# Fitting an antibody to a YlxR domain, swap by swap

Let's begin with a tyrosine, the only aromatic residue on the patch of protein we are looking at. It sits on a helix rich in acidic side chains, next to a strand that runs into a loop. The target is a YlxR domain-containing protein from Bacillota, and the binder is an antibody Fv made of VH and VL. Every structure and outcome here is computed rather than measured, with each effect coming from a comparison of predicted interfaces.

Here is the target: MRNKKIPLRKCIITGERLPKGELLRIAYSKDGALTIDPTGKAPGRGFYIVKSVEACEKAKKKNAIFHQLKMPEQESFYDELIAYVKSLEESTNG

And here is the starting antibody: VH: QVQLQESGPGLVKPSETLSLTCTVSGFSVGISQWHWVRQAPGKGLEWLGVILFGGEALYNTPFTSRLTISVDTSKNQFSLKLSSVTAADTAVYYCARGTFFYMDHWGQGTLVTVSS VL: EIVLTQSPDFQSVTPKEKVTITCRASQSVSSLLHWYQQKPDQSPKLLIKHTSQLESGIPSRFSGSGSGTDFTLTINSLEAEDAATYYCQQSTRLPHTFGQGTKLEIK

Here is the predicted structure of the unmutated complex.
Amino acid sequence: MRNKKIPLRKCIITGERLPKGELLRIAYSKDGALTIDPTGKAPGRGFYIVKSVEACEKAKKKNAIFHQLKMPEQESFYDELIAYVKSLEESTNG
Amino acid sequence: QVQLQESGPGLVKPSETLSLTCTVSGFSVGISQWHWVRQAPGKGLEWLGVILFGGEALYNTPFTSRLTISVDTSKNQFSLKLSSVTAADTAVYYCARGTFFYMDHWGQGTLVTVSS
Amino acid sequence: EIVLTQSPDFQSVTPKEKVTITCRASQSVSSLLHWYQQKPDQSPKLLIKHTSQLESGIPSRFSGSGSGTDFTLTINSLEAEDAATYYCQQSTRLPHTFGQGTKLEIK
Repeated sequence: MRNKKIPLRKCIITGERLPKGELLRIAYSKDGALTIDPTGKAPGRGFYIVKSVEACEKAKKKNAIFHQLKMPEQESFYDELIAYVKSLEESTNG
Repeated sequence: QVQLQESGPGLVKPSETLSLTCTVSGFSVGISQWHWVRQAPGKGLEWLGVILFGGEALYNTPFTSRLTISVDTSKNQFSLKLSSVTAADTAVYYCARGTFFYMDHWGQGTLVTVSS
Repeated sequence: EIVLTQSPDFQSVTPKEKVTITCRASQSVSSLLHWYQQKPDQSPKLLIKHTSQLESGIPSRFSGSGSGTDFTLTINSLEAEDAATYYCQQSTRLPHTFGQGTKLEIK
């Protein structure tokens, strides 16, 4: 934390560059499957998305993620993504 | 070949802390998500919580004040501590590997009886 | 908390029959409904994830269907080794919850 350089990453959905800690990492597994990686510590290559239910729902509607990855659409991955991001918003904040 | 093995005392006195360890072999504990699930005798499955990559844990609501899940990467283990136990905590306890959403590998389970 | 209600609680079945087990959620879980098999004195085993995706190594006689609140596990041509308790599990909202289980016994 003495280092003031915070890595920025581009959100694959919005194109916005944000501090890595503000984004949700998606990792490619060894089998080529996508894995939600909330801590950013899963091995392999990955990409980043904003932690916004609205943005994730828009991405599902347009198939923005799999279109950009040039892969067949996986609706179940979008459902997982939306459910996970919703759980973050539903943490009680008072 | 991923293998999970629960270990810990089978008998715990009321009001004390139940402490279990899951030893993982064939896979690094640091690169997956790890769950605890329990099953009271003759009853169904109850999800207790999950620990994510990097050590953050999420707990089932009734357990948030009593339950701690932690990981020890040097021993390739993760653990459960449940404080202030009562007879209602008597169950078979399972550790499991999975995604955040489901559990694809399970340990054999260990019975913990809470009794005076 | 999302309550999952399975039906039936118990069923006595004959080999080679088609068996259907249902799981109803108290609110929508979209596609995030998974099925486990627990044989007597064994740990649970994942059968189906995301409603209909068969887990690697699971026989093709098992299938899943449904959406939203109503889901079905089907065993096409039951085998004796399928005698077990079956659980559905949702992961759309924390906490993750399981149905109460459906026990199948061989007649």

Numbering is sequential along each chain, with no antibody scheme. Antibody residues carry a VH or VL label, and all others belong to the target.

At the outset, VL covers the acidic helix. VL Ser31 hydrogen bonds to Asp79, VL His50 to Glu80 and VL Gln53 to Ser76, while VL Leu32 rests against Asp79 and Glu80, and VL Arg93 forms a salt bridge with Glu90. VH Phe100 lies on Tyr84, and VH Phe101 on Ile36 and Glu80. VH Ile31, VH Leu52 and VH Phe53 meet the stretch from Pro38 to Pro43.

Each mutant is made from the best design so far, which I'll call the baseline, and is compared with it.

## VL threonine 51 to isoleucine

We swap VL threonine 51 to isoleucine, in CDR-L2, and predicted affinity rises. Neither side chain keeps up any contact with the target, so look at the neighbours. VL Ser30 now lies against Asp79, and VL Ser31 adds a backbone hydrogen bond to it. Meanwhile VL His50 stops packing against Glu80, though their hydrogen bond survives, and VL Gln53 loses its bond to Ser76.

The effect seems indirect: perhaps the larger side chain nudges the VL loops toward Asp79. This mutant becomes the baseline.

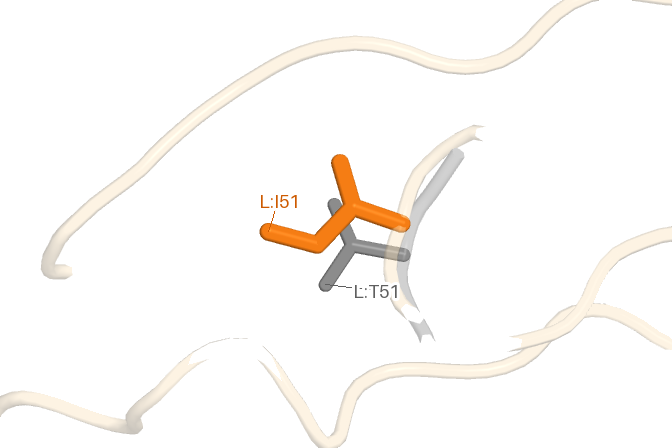
VL threonine 51 to isoleucine, with the old side chain gray and the new one orange; target residues, blue in other close-ups, are too distant to appear. Only one of the repeated predictions is pictured each time, with dashes for its possible hydrogen bonds; a bond that most other predictions lack is treated as absent in the text.

## VL histidine 50 to asparagine

Next door, VL histidine 50 to asparagine gives a far poorer predicted binder. The histidine leans on Ser76 and hydrogen bonds to Glu80. With asparagine, the antibody cannot be placed reliably on the target, so we have no new contacts to trust. Asparagine can donate a hydrogen bond too, but it may lack the reach and the flat ring this spot calls for.

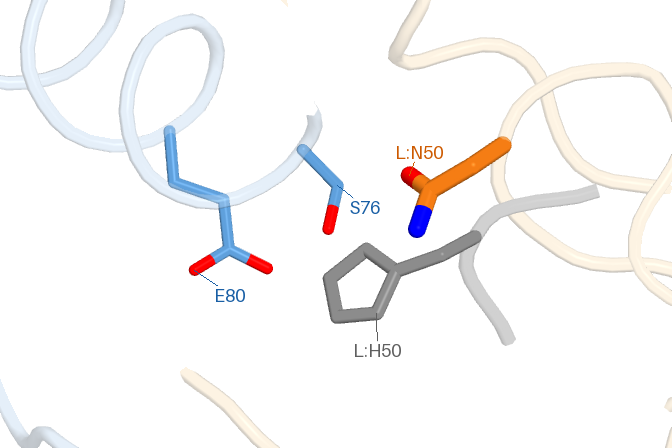
VL histidine 50 to asparagine, beside target Ser76 and Glu80.

## VH phenylalanine 53 to tyrosine

Over in CDR-H2, VH phenylalanine 53 to tyrosine leaves predicted affinity essentially unchanged. In the baseline, the phenylalanine rests on Thr39. Tyrosine lies against Asp37 and Ala42 and makes a backbone hydrogen bond to Thr39. Notice that a busier set of contacts need not mean a better design. We keep the phenylalanine.

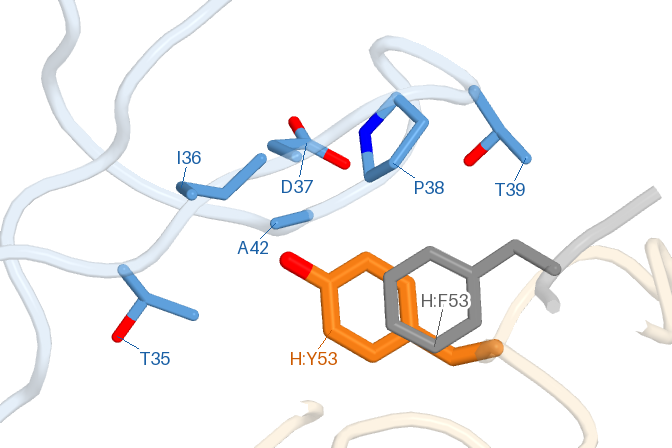
VH phenylalanine 53 to tyrosine, with target Thr35 through Thr39 and Ala42.

## VL histidine 50 to threonine

Now take VL histidine 50 to threonine. Predicted affinity falls steeply. Where histidine engages Ser76 and Glu80, this mutant gives no dependable arrangement of the complex. Threonine carries its hydroxyl close to the backbone, plausibly too far back to reach the glutamate.

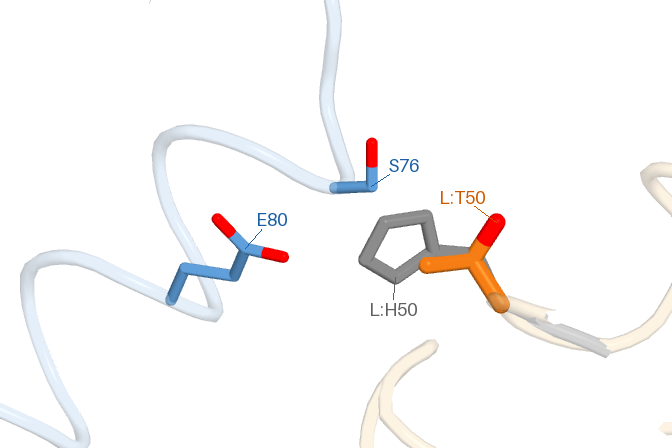
VL histidine 50 to threonine, overlaid on the baseline pose near target Ser76 and Glu80.

## VH tyrosine 102 to arginine

With VH tyrosine 102 to arginine, in CDR-H3, predicted affinity holds about level. The tyrosine only grazes Glu80, whereas arginine forms a salt bridge with it. Why no gain on such an acidic helix? Charged groups must shed water to pair up, and that cost may cancel the attraction. The swap is left behind.

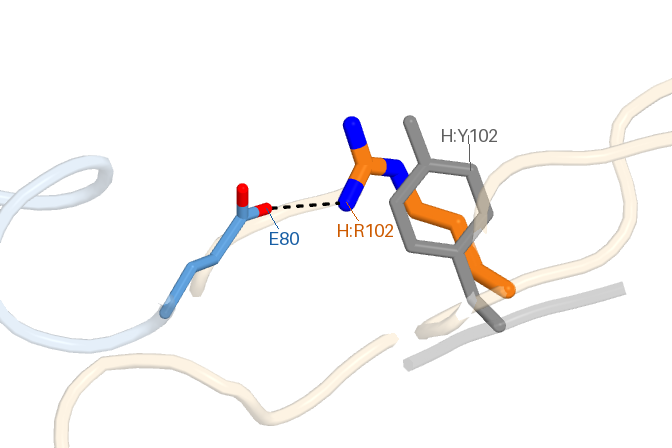
VH tyrosine 102 to arginine, next to target Glu80.

## VH phenylalanine 53 to methionine

Changing VH phenylalanine 53 to methionine yields about as good a predicted binder as the baseline. The ring's packing on Thr39 gives way to a backbone hydrogen bond with that residue and contact with Ala42. A flexible chain apparently serves as well as an aromatic ring here, and the baseline stands.

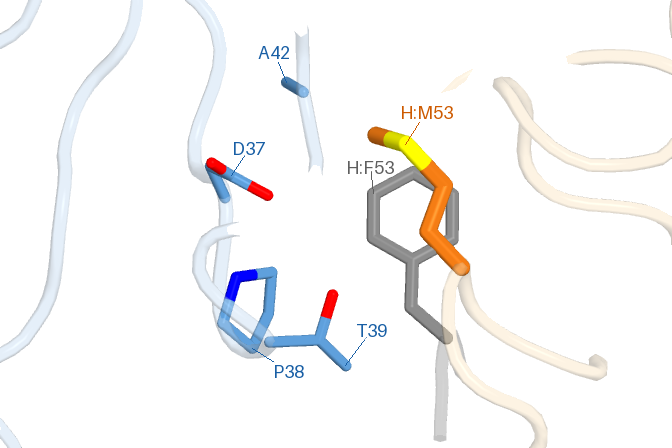
VH phenylalanine 53 to methionine, among target Asp37, Pro38, Thr39 and Ala42.

## VL threonine 92 to leucine

In CDR-L3 we swap VL threonine 92 to leucine, and predicted affinity hardly moves. Both residues merely brush Ala83, so the added hydrophobic surface seems to find little to cover. Elsewhere, VL Gln53 regains its hydrogen bond to Ser76, while Asp79 loses the packing of VL Ser30 and the backbone bond with VL Ser31. Those shifts may offset each other. Threonine stays.

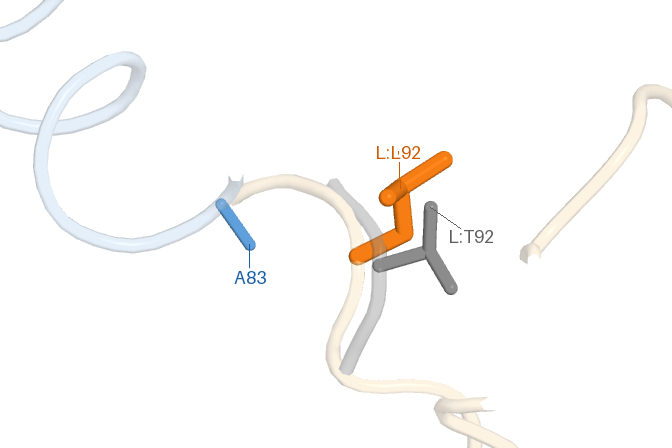
VL threonine 92 to leucine, near target Ala83.

## VL serine 31 to methionine

For VL serine 31 to methionine, in CDR-L1, predicted affinity is lower. Serine holds Asp79 through both side-chain and backbone hydrogen bonds. Methionine gives these up and simply lies against Glu75 and Asp79. VH Leu52 picks up contact with Pro38, but that does not make up the difference. My reading is that a small hydroxyl suits this acidic corner better than a long, greasy chain.

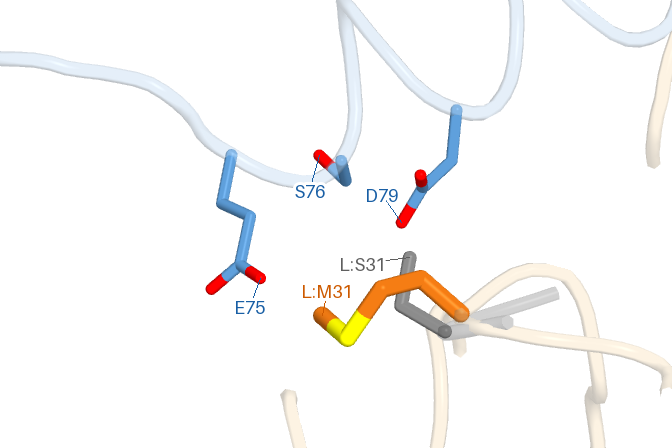
VL serine 31 to methionine, facing target Glu75, Ser76 and Asp79.

## VL leucine 32 to histidine

One residue along, VL leucine 32 to histidine makes a much poorer predicted binder. Leucine nestles against Asp79 and Glu80, and without it the prediction offers no trustworthy pose. Remember that acidic residues have carbon atoms to pack against as well as charged tips. Leucine probably fits those in a way that a flat, polar ring cannot.

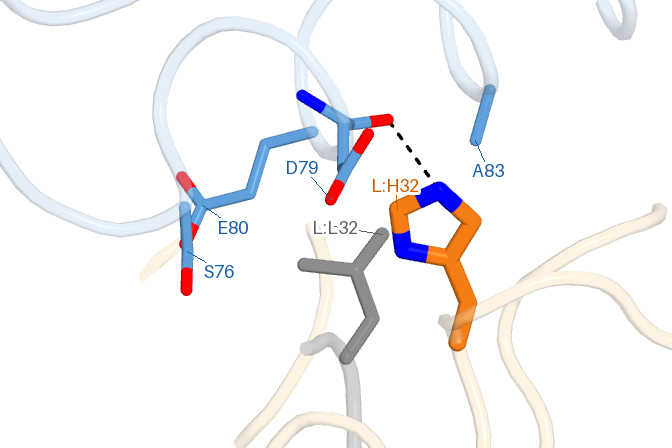
VL leucine 32 to histidine, with target Ser76, Asp79, Glu80 and Ala83.

## VH phenylalanine 53 to asparagine

What about VH phenylalanine 53 to asparagine? Predicted affinity is about the same. Asparagine sits against Thr39, as the ring does, and adds a hydrogen bond to it, while VH Leu52 comes into contact with Pro38. Aromatic, flexible and small polar side chains all fare alike, which suggests that little depends on this one. We stay with the baseline.

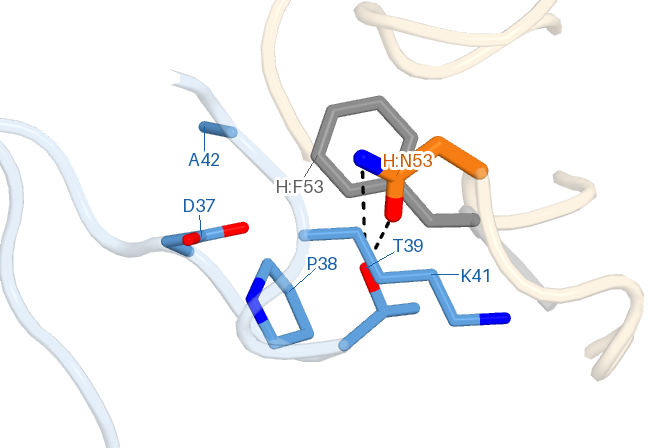
VH phenylalanine 53 to asparagine, alongside target Asp37, Pro38, Thr39, Lys41 and Ala42.

## VL histidine 50 to arginine

When we take VL histidine 50 to arginine, predicted affinity is far lower. The complex becomes too uncertain for us to say what replaces the contacts with Ser76 and Glu80. A positive charge near a glutamate is evidently not enough. Together with asparagine and threonine, this points to a need for histidine's particular size and hydrogen-bonding geometry.

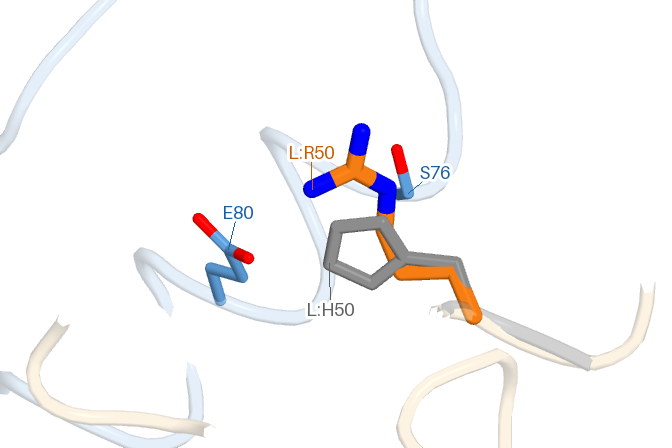
VL histidine 50 to arginine, superimposed on the baseline pose with target Ser76 and Glu80.

## VH leucine 52 to isoleucine and VL serine 31 to histidine

This mutant combines VH leucine 52 to isoleucine with VL serine 31 to histidine, and predicted affinity falls. In CDR-H2, the baseline leucine only skims Tyr84, while isoleucine presses on Pro38 and Tyr84. In CDR-L1, histidine keeps the serine's hydrogen bonds to Asp79 and adds packing against Glu75 and Ser76.

These contacts don't explain the loss. Bulk at VL position 31 may be unwelcome, which would fit the methionine result, but we cannot pin the outcome on either swap. Neither is kept.

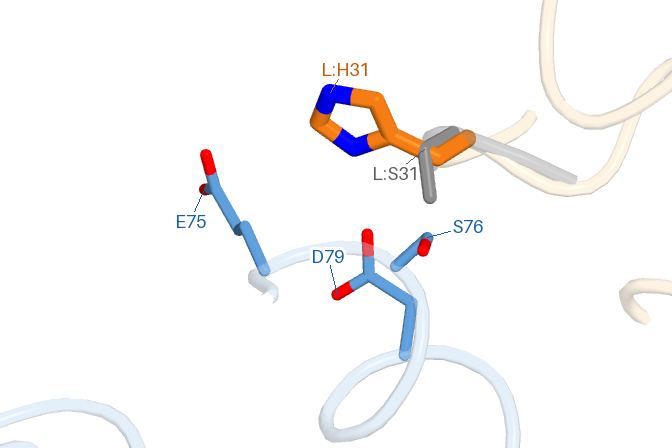
VL serine 31 to histidine, beside target Glu75, Ser76 and Asp79.

## VL leucine 32 to lysine and VL glutamine 53 to lysine

Pair VL leucine 32 to lysine with VL glutamine 53 to lysine, and predicted affinity falls a long way. In the baseline, the leucine lies against Asp79 and Glu80, and the glutamine, in CDR-L2, scarcely reaches Ser76. The mutant has no credible placement, despite bringing positive charge to an acidic surface. Given the histidine result at VL position 32, I suspect the lost leucine, though neither lysine is tested alone.

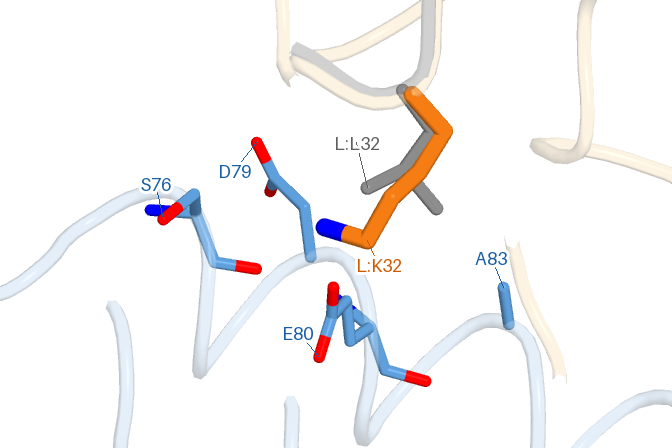
VL leucine 32 to lysine, laid over the baseline pose with target Ser76, Asp79, Glu80 and Ala83.

## VH leucine 52 to histidine

Back in CDR-H2, VH leucine 52 to histidine gives a far better predicted binder. In place of leucine's glancing contact with Tyr84, histidine settles against Pro38 and Thr39.

Flat rings often pack well on proline, and a polar ring is a reasonable neighbour for threonine. Leucine and isoleucine also reach Pro38 in earlier mutants with no overall gain, so the benefit probably lies in how histidine fits this piece of loop as a whole. This is our new baseline, still carrying VL Ile51.

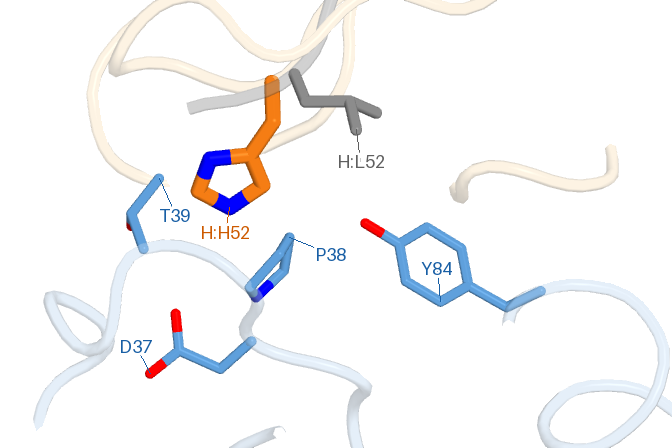
VH leucine 52 to histidine, with target Asp37, Pro38, Thr39 and Tyr84.

## VH glutamine 33 to phenylalanine and VH phenylalanine 53 to glycine

With VH glutamine 33 to phenylalanine and VH phenylalanine 53 to glycine together, predicted affinity is higher. The glutamine, in CDR-H1, makes only faint contact with Ile36, but the new ring packs against Pro38 and Tyr84, spanning loop and helix. VH Phe53, which in this baseline leans on Lys41, gives way to a glycine with no lasting target contact.

The new ring may cover a hydrophobic patch, and glycine may give CDR-H2 room to adjust. The swaps arrive together, so the credit goes to the pair, and we keep both.

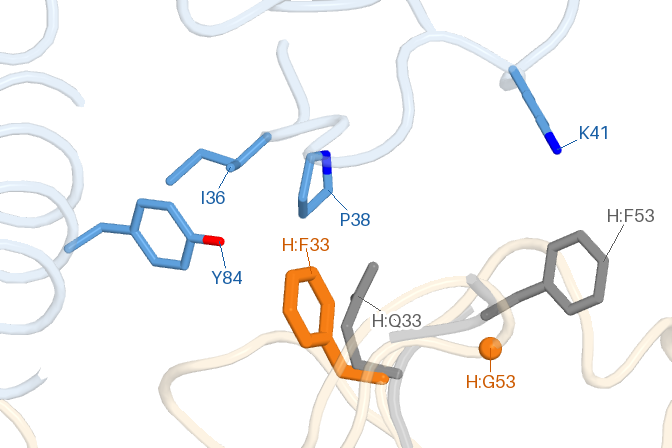
VH glutamine 33 to phenylalanine and VH phenylalanine 53 to glycine, with target Ile36, Pro38, Lys41 and Tyr84.

## The resulting design and what the target asks for

The best design overall carries VL Ile51, VH His52, VH Phe33 and VH Gly53. Its predicted affinity is far higher than that of the starting antibody, and its interface is modelled with confidence.

Here is its sequence: VH: QVQLQESGPGLVKPSETLSLTCTVSGFSVGISFWHWVRQAPGKGLEWLGVIHGGGEALYNTPFTSRLTISVDTSKNQFSLKLSSVTAADTAVYYCARGTFFYMDHWGQGTLVTVSS VL: EIVLTQSPDFQSVTPKEKVTITCRASQSVSSLLHWYQQKPDQSPKLLIKHISQLESGIPSRFSGSGSGTDFTLTINSLEAEDAATYYCQQSTRLPHTFGQGTKLEIK

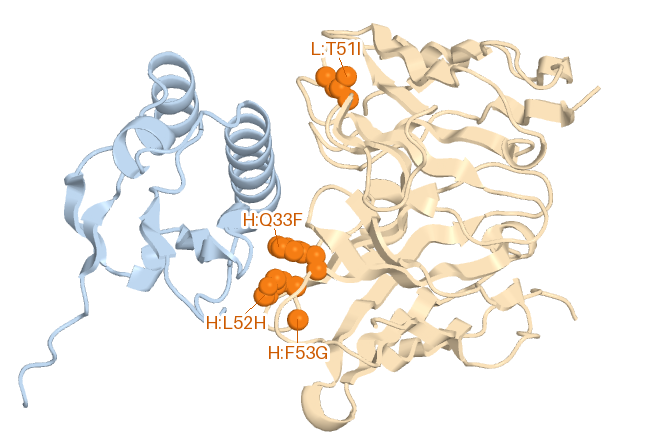
The whole final complex, with the target pale blue, the antibody pale orange and the side chains that differ from the start as orange spheres.

So what should you take away? Along the acidic helix, the predictions favor a precise fit: histidine at VL 50 for Ser76 and Glu80, leucine at VL 32 against Asp79 and Glu80, and a small hydrogen-bonding serine at VL 31 for Asp79. Isoleucine at VL 51 appears to help indirectly. Farther along, VL Leu94 meets Ser87 and VL Arg93 pairs with Glu90, though no swap tests them.

Around Tyr84, the tyrosine we began with, and the neighbouring loop, the predictions favor rings. Histidine at VH 52, on Pro38 and Thr39, has the clearest support. Phenylalanine at VH 33 is favored in company with glycine at VH 53, an otherwise tolerant position. The untested VH Phe100 and VH Phe101 complete the aromatic cover over Tyr84.

The predictions argue against replacing VL His50 or VL Leu32, and against bulk at VL 31. They also give no reason to add positive charge just because the helix is acidic: no mutant with a new arginine or lysine is a better predicted binder.